The target is an X-Tfes XVIPCD domain-containing protein from Gammaproteobacteria.

Target sequence: MLPSQPGHADHALYQQIKGGVMQLDAQHGKSWDGASQRMTASLLALAKKEGLSRVDHVVLDNPTGQLAGGEKVFVVQGALNDPAHQRAHMPTVDAVQAPENQSFDRLQAINQTQAQAQAREQQQSLEQSQQAVTQAGPSMAR

Starting binder sequence: MSDKLFDKLENMSNDELYEVLVKLLGDEDDANFILQYFGDDAREYLKFMADNPARVYSPSQRKRSEKFSEENFEKAIQ

Modelled complex:
Amino acid sequence: MLPSQPGHADHALYQQIKGGVMQLDAQHGKSWDGASQRMTASLLALAKKEGLSRVDHVVLDNPTGQLAGGEKVFVVQGALNDPAHQRAHMPTVDAVQAPENQSFDRLQAINQTQAQAQAREQQQSLEQSQQAVTQAGPSMAR
Amino acid sequence: MSDKLFDKLENMSNDELYEVLVKLLGDEDDANFILQYFGDDAREYLKFMADNPARVYSPSQRKRSEKFSEENFEKAIQ
């Protein structure tokens, strides 16, 4: 099951990023194409790796005296000018060149690592609770 | 953050703020992002990060907040 399909756990995050990439395309007079598809998948893996639970904006860097602009793409959770926002970025060229299936494979690996860490924490918490109950009254059952 | 560090931030030019942001964020792209979207309020971003050590909600958020210690601010502002 792919993140582009409604049953995937990351489908909502995928749709938010897709919407942001569509907006970015429109701002630059572009139609949705294969590069847009590849960027969406790349940014999904980036957002998940960096711990974003939603993406409210997808933006490029602006030109500066030292940077040409458009070299980095950002995903942002929260308002662009909110000090508490979360953000992540990657090179734009990497985002559009990485094959979509490679980005989805990276996402799967990220999800597996996070799930394993969460399962260990839940198991340790459960064991501590069960150990405390057992020590408090192990013989009270008939 | 000390009043002395806040006073230094208030008197900094945008070029000086850029250098502080690069040192604290460790990334020129992040520093430029903050200046782009906060403008004159980039000082408020730095004050917020200094005054609100991150509560750990995710690994990325915790990593960013560790860079905004008073020690690192002193190094970056000097």

Nothing here has been measured: both the structures and the effects on binding are computed predictions.

What does D27W do to the starting design, where loop residue D27 hydrogen-bonds to target H89? Predicted affinity falls. The tryptophan finds no lasting partner, and binder I34 loses its contact with target R87. New hydrogen bonds from binder Q36 and Q61 to the target backbone apparently do not make up for this. The edit is dropped, and the starting design remains the current lead, the design on which each step is built and against which it is judged.

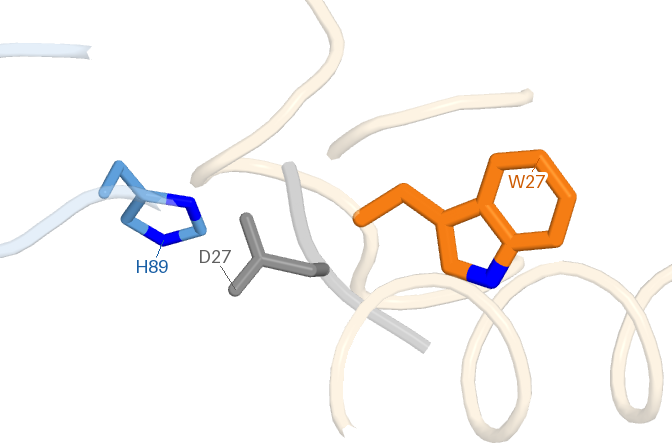
D27W beside target H89, with the old side chain in gray, the new one in orange and the target in blue. Here and below, any dashes link polar atoms that lie close in one sampled model; the text follows the consensus of the predictions, so the two can differ.

Does R64M matter, given that R64 in helix 5 only grazes target Q86 and R87? Predicted affinity falls sharply, and the binder can no longer be placed reliably on the target. Such light contacts do not explain so large an effect.

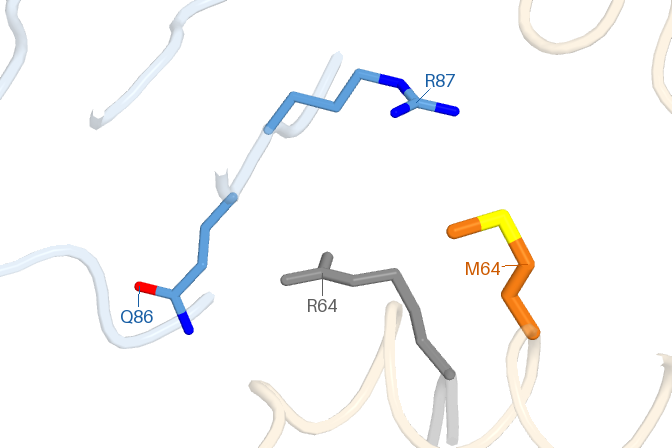
R64M with target Q86 and R87.

How does the binder respond to F33I, in helix 3, where the ring of F33 lies against target F74, V76, L80, H85 and R87? The result is a large fall in predicted affinity. The binder takes a different pose, with isoleucine touching target F74 and H89. A shorter, branched side chain probably cannot cover the patch that the flat ring spans.

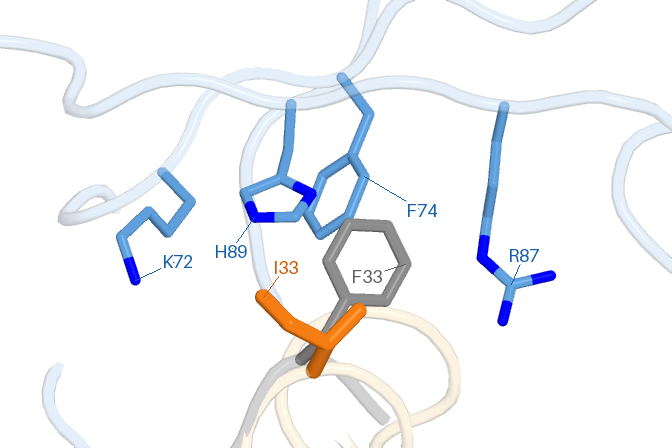
F33I with target K72, F74, R87 and H89, the old binder overlaid on the new pose.

What about D29N/F33I, which replaces the same ring and also neutralizes D29, a binder residue that forms a salt bridge with target K72, touches H89 and sits near the like-charged D61? Predicted affinity again falls steeply, this time with no dependable pose. F33I alone is enough for a large loss, so this step says little about D29N.

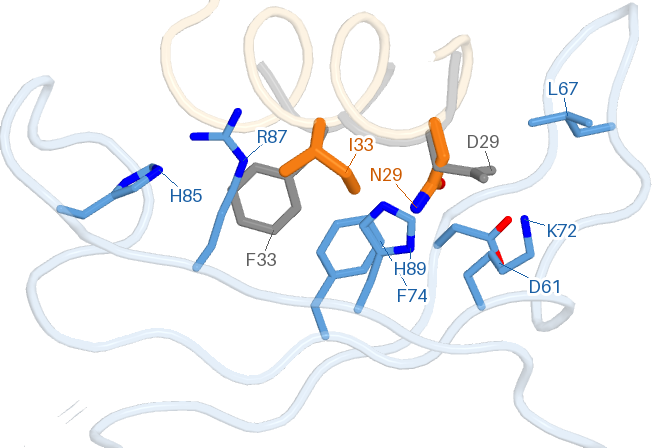
D29N/F33I overlaid on the earlier design's pose, with target D61, L67, K72, F74, H85, R87 and H89.

What follows from F33R/F38V, which changes F33 along with another helix 3 ring, F38, that rests on the target loop at N81, D82, P83 and H85? Predicted affinity falls a long way, and no clear binding arrangement emerges. Placing a charge against the largely nonpolar patch under binder position 33 is a likely cost, though the two edits cannot be separated.

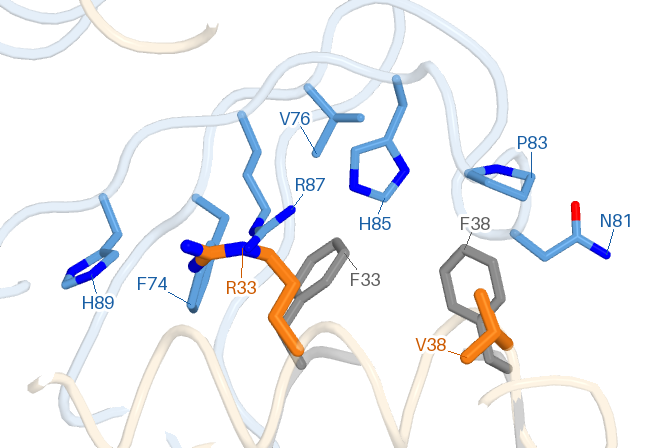
F33R/F38V overlaid on the earlier design's pose, with target F74, V76, N81, P83, H85, R87 and H89.

What happens when D29G removes the side chain that pairs with target K72, touches H89 and lies close to D61? Predicted affinity holds about level, and the edit is not kept. Glycine only brushes target F74, while binder R64 now sits near the like-charged target R87. Losing the salt bridge may be offset by relief from repulsion with target D61.

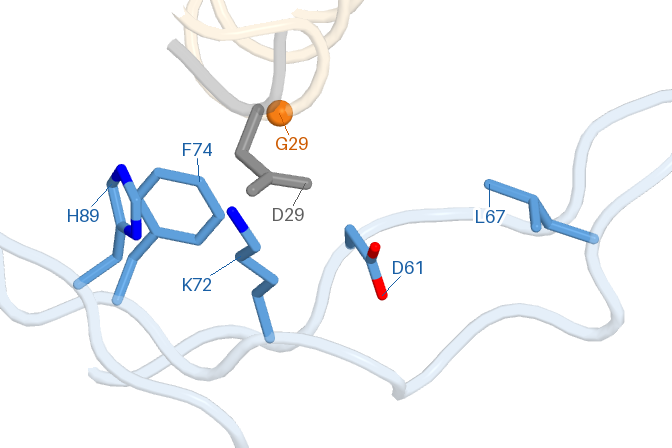
D29G with target D61, L67, K72, F74 and H89.

How does F38Y fare, adding a hydroxyl to the ring that rests on target N81, D82, P83 and H85? Predicted affinity falls. Tyrosine hydrogen-bonds to the backbone of target N81 and D82 and still lies against N81 and P83, but no longer against D82 or H85. Polar groups must give up water to bond with each other, so the new bonds may not repay the lost packing.

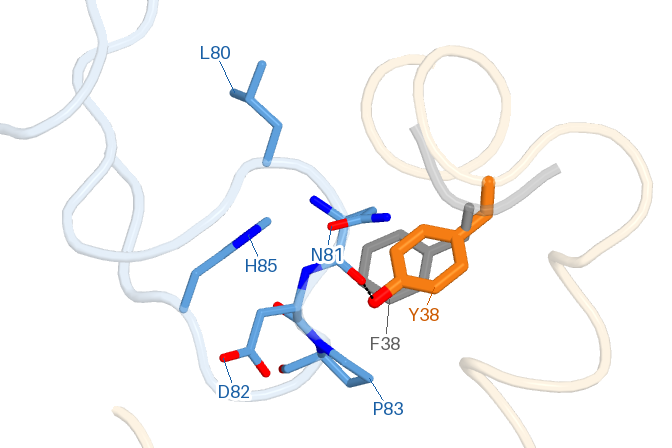
F38Y with target L80, N81, D82, P83 and H85.

And F38N/Q61H, which puts a small amide in place of that ring and alters binder Q61, a loop residue with no consistent target partner? Predicted affinity is essentially unchanged, so the current lead stays. N38 makes only glancing contact with target N81, and H61 remains unengaged. Elsewhere, binder F33 reaches target V59, and binder Y57 touches target Q86 and hydrogen-bonds to the backbone of E50. These gains may compensate for the missing ring.

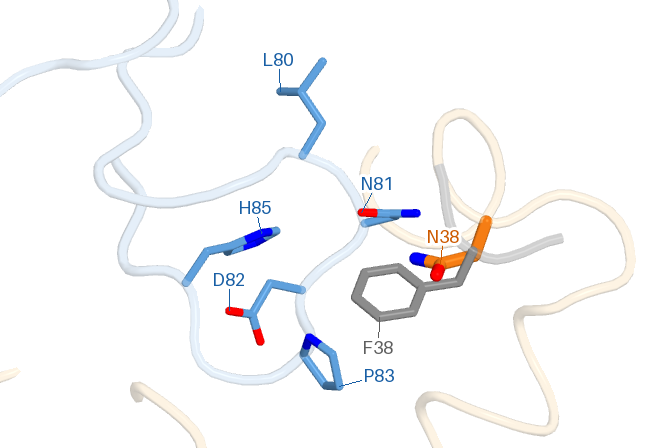
F38N with target L80, N81, D82, P83 and H85.

What is the effect of L25E/I34K, when L25 in helix 2 lightly touches target R87 and I34 in helix 3 packs against it? Predicted affinity falls heavily, leaving no reliable pose. Lysine may repel the arginine, and charges at two nonpolar positions could disturb the binder's own fold. Neither edit can be singled out.

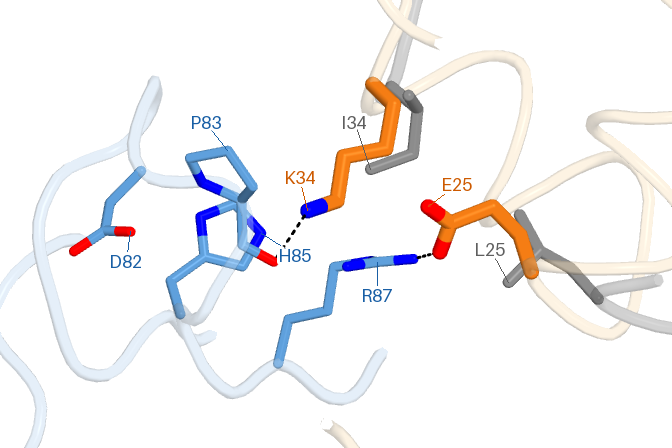
L25E/I34K with target D82, P83, H85 and R87.

What if I34E alone sets a negative charge where isoleucine meets target R87? Here too the fall in predicted affinity is large. The binder's placement becomes uncertain, although a salt bridge might have seemed possible. Since variants with either charge fare poorly, this position probably needs nonpolar packing.

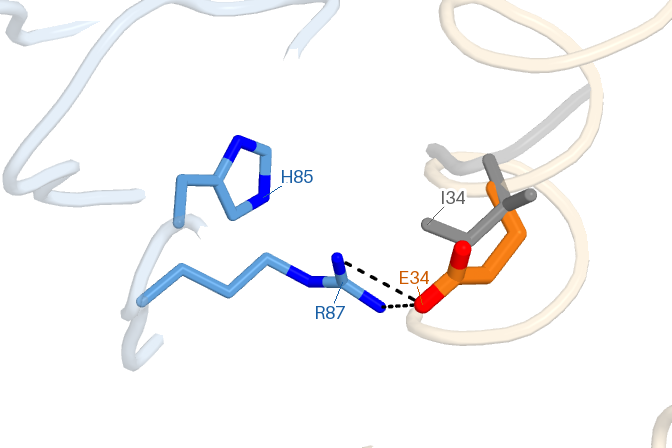
I34E with target H85 and R87.

How does the larger ring of F33W compare with the phenylalanine that contacts target F74, V76, L80, H85 and R87? Predicted affinity falls, though less than with isoleucine. Tryptophan keeps target F74, H85 and R87 but loses V76 and L80, while binder Y57 and S58 gain hydrogen bonds to target Q86 and E50, respectively. An aromatic face seems to preserve part of the fit, with phenylalanine the closer match in shape.

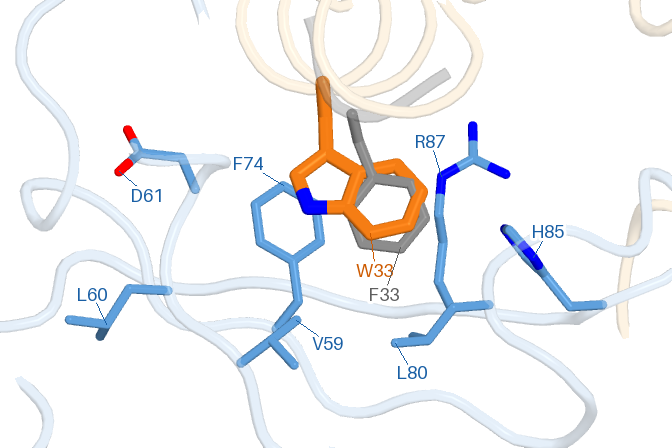
F33W with target V59, L60, D61, F74, L80, H85 and R87.

What comes of D29E, which lengthens the acid that bridges to target K72, touches H89 and lies near D61? Predicted affinity rises, and this variant becomes the current lead. Glutamate still contacts target K72 and H89 and remains near D61, but the salt bridge is gone. The gains appear elsewhere: binder S58 hydrogen-bonds to the backbone of target E50 and touches G51, and binder Q61 also bonds to target E50. The longer side chain may let the binder settle in a way that engages this loop.

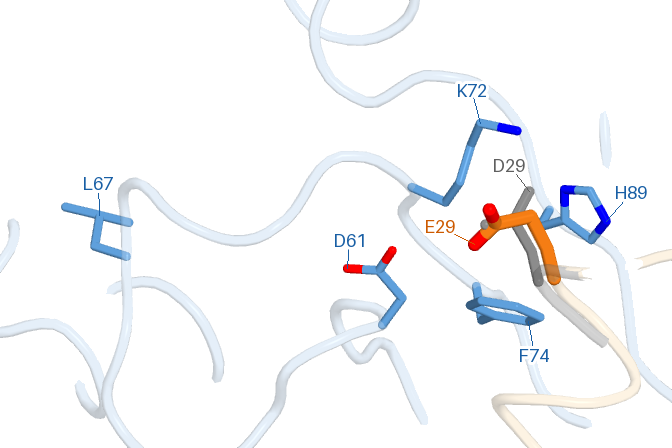
D29E with target D61, L67, K72, F74 and H89.

With D29E carried forward, what does R55T/V56S do in a binder loop where R55 skims target A84 and Q86, and V56 skims target P83, H85 and Q86? Predicted affinity falls sharply, and the complex has no well-defined pose. The faint contacts do not account for this, though one or both residues may help shape the loop.

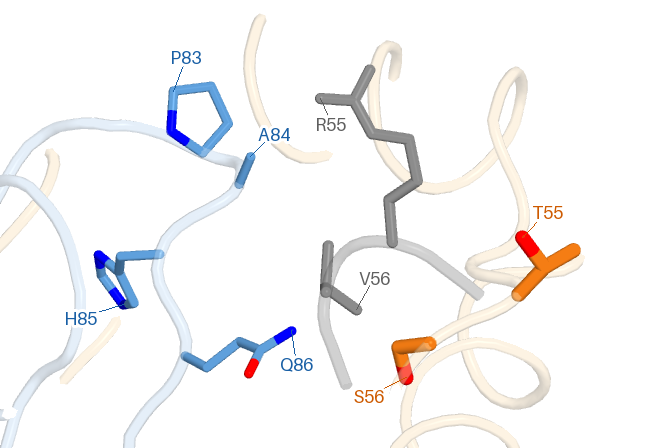
R55T/V56S overlaid on the earlier design's pose, with target P83, A84, H85 and Q86.

How does Q61F turn out, now that binder Q61 hydrogen-bonds to target E50 and the backbone of R87? There is a steep fall in predicted affinity, with no trustworthy placement of the binder. A phenylalanine side chain can make neither bond and adds nonpolar bulk at a polar site, which may explain the loss. The histidine tolerated earlier alongside F38N is polar, and it entered a design in which this position was not engaged.

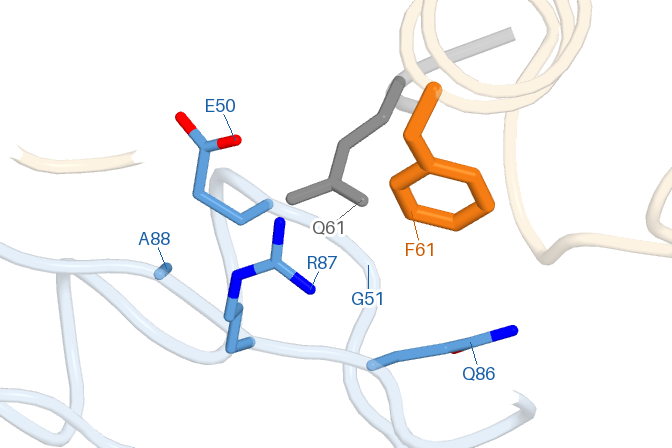
Q61F overlaid on the earlier design's pose, with target E50, G51, Q86, R87 and A88.

What about F38L/D41K, which replaces the ring against target N81, D82, P83 and H85 and reverses the charge of D41, a helix 4 residue with no regular target contact? Predicted affinity rises, and both edits join D29E in the current lead. Leucine lies against target N81 and P83, and lysine also reaches N81. Binder S58 trades its contacts with target G51 and the E50 backbone for a bond to the E50 side chain, which binder S60 now bonds to as well, and binder P59 rests against the same residue. Either edit, or both, could be responsible.

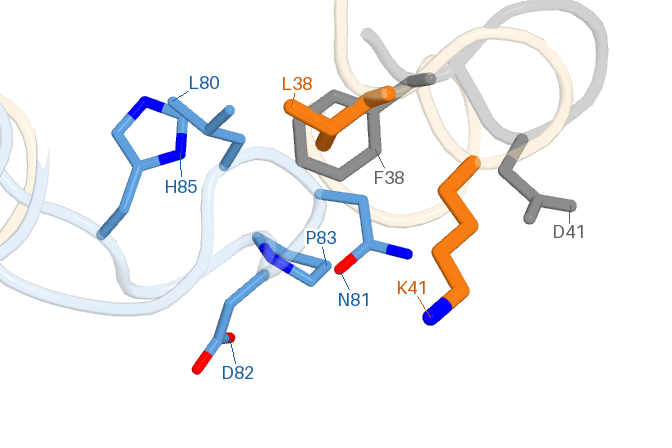
F38L/D41K with target L80, N81, D82, P83 and H85.

What happens when D27Q/D30T neutralizes two binder acids, D27 with its hydrogen bond to target H89 and D30 with its packing and salt bridge to target R87? Predicted affinity falls far below that of the current lead. Both new residues hydrogen-bond to target H89, but position 30 no longer holds target R87, and binder S58 and P59 lose contacts with target E50. The missing salt bridge is a plausible cause, although this step does not isolate it.

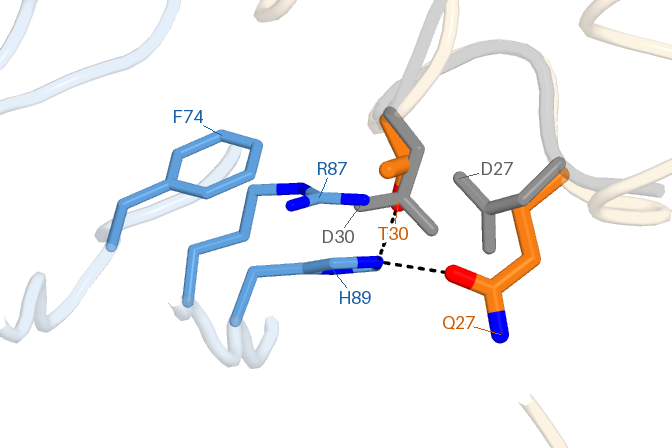
D27Q/D30T with target F74, R87 and H89.

Where does Q36M/S60E lead, given that Q36 in helix 3 just reaches target L60, D61 and N62, while binder S60 hydrogen-bonds to target E50? Predicted affinity falls greatly. Methionine lies against target N62, and glutamate touches target E50 without the hydrogen bond. Binder E29 gains a salt bridge to target K72 but nears the acidic E71 and leaves H89, while binder D30 and F48 lose packing against target R87 and P83, respectively. Setting two acids side by side may unsettle the interface, though Q36M could contribute.

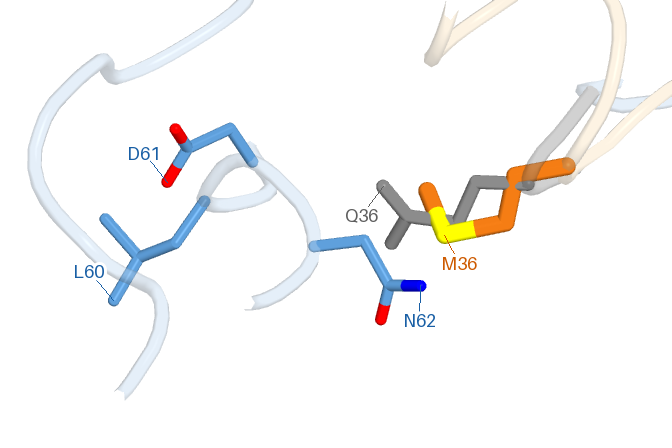
Q36M with target L60, D61 and N62.

How does F33L fare, keeping a nonpolar side chain where the current lead's ring meets target F74, V76, H85 and R87? Predicted affinity falls sharply, and no convincing pose remains. Together with the isoleucine and tryptophan variants, this suggests that the site needs a flat ring of suitable size as well as hydrophobicity.

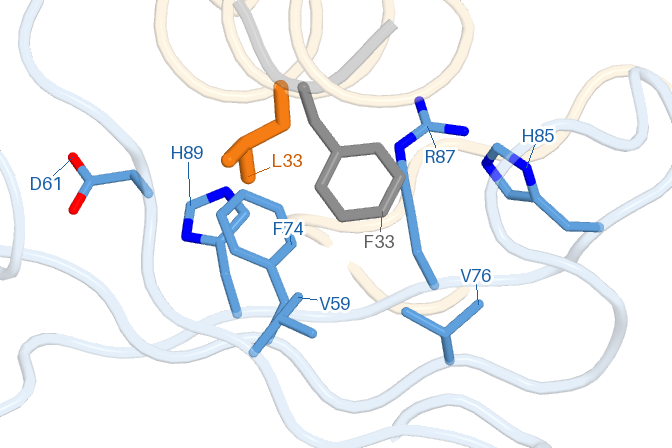
F33L overlaid on the earlier design's pose, with target V59, D61, F74, V76, H85, R87 and H89.

The best design of the series carries D29E/F38L/D41K. Its predicted affinity is far above that of the starting design, and its interface is modelled with confidence.

Final binder sequence: MSDKLFDKLENMSNDELYEVLVKLLGDEEDANFILQYLGDKAREYLKFMADNPARVYSPSQRKRSEKFSEENFEKAIQ

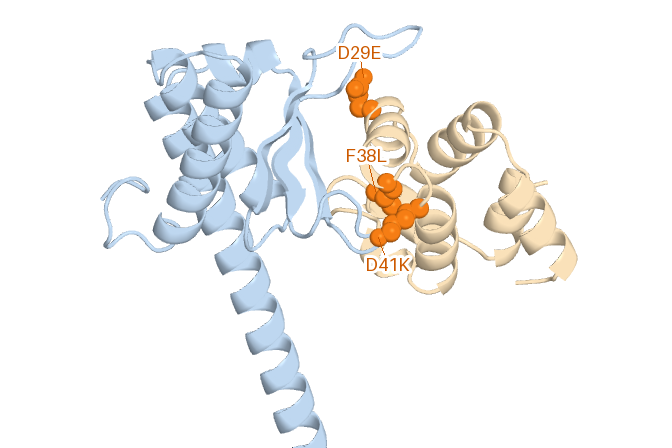
The whole final complex, with the target in pale blue, the binder in pale orange and the side chains that differ from the start as orange spheres.

Against this target, the predictions favor an interface built on binder helix 3. Phenylalanine at position 33 covers target F74, V76, H85 and R87, while an acid at 30 and a nonpolar side chain at 34 both hold target R87. Glutamate is preferred at 29, beside target K72 and H89, and aspartate at 27 supplies a hydrogen bond to that histidine. Leucine at 38 and lysine at 41 are favored as a pair near target N81 and P83. Binder Y37 adds packing against target V59 and L80, and binder Y45 and F48 against target P83, though no step tests these positions. In the binder loop from 58 to 61, neutral hydrogen-bonding side chains appear to suit target E50.

The predictions argue against replacing binder F33, putting a charge at 34, or introducing tryptophan at 27, tyrosine at 38 or phenylalanine at 61. With less certainty, because the edits come in pairs, they also disfavor removing the acid at 30 or adding one at 60. Finally, they favor keeping binder R64 and the R55 and V56 pair, whose replacement is costly even though they make little contact with the target.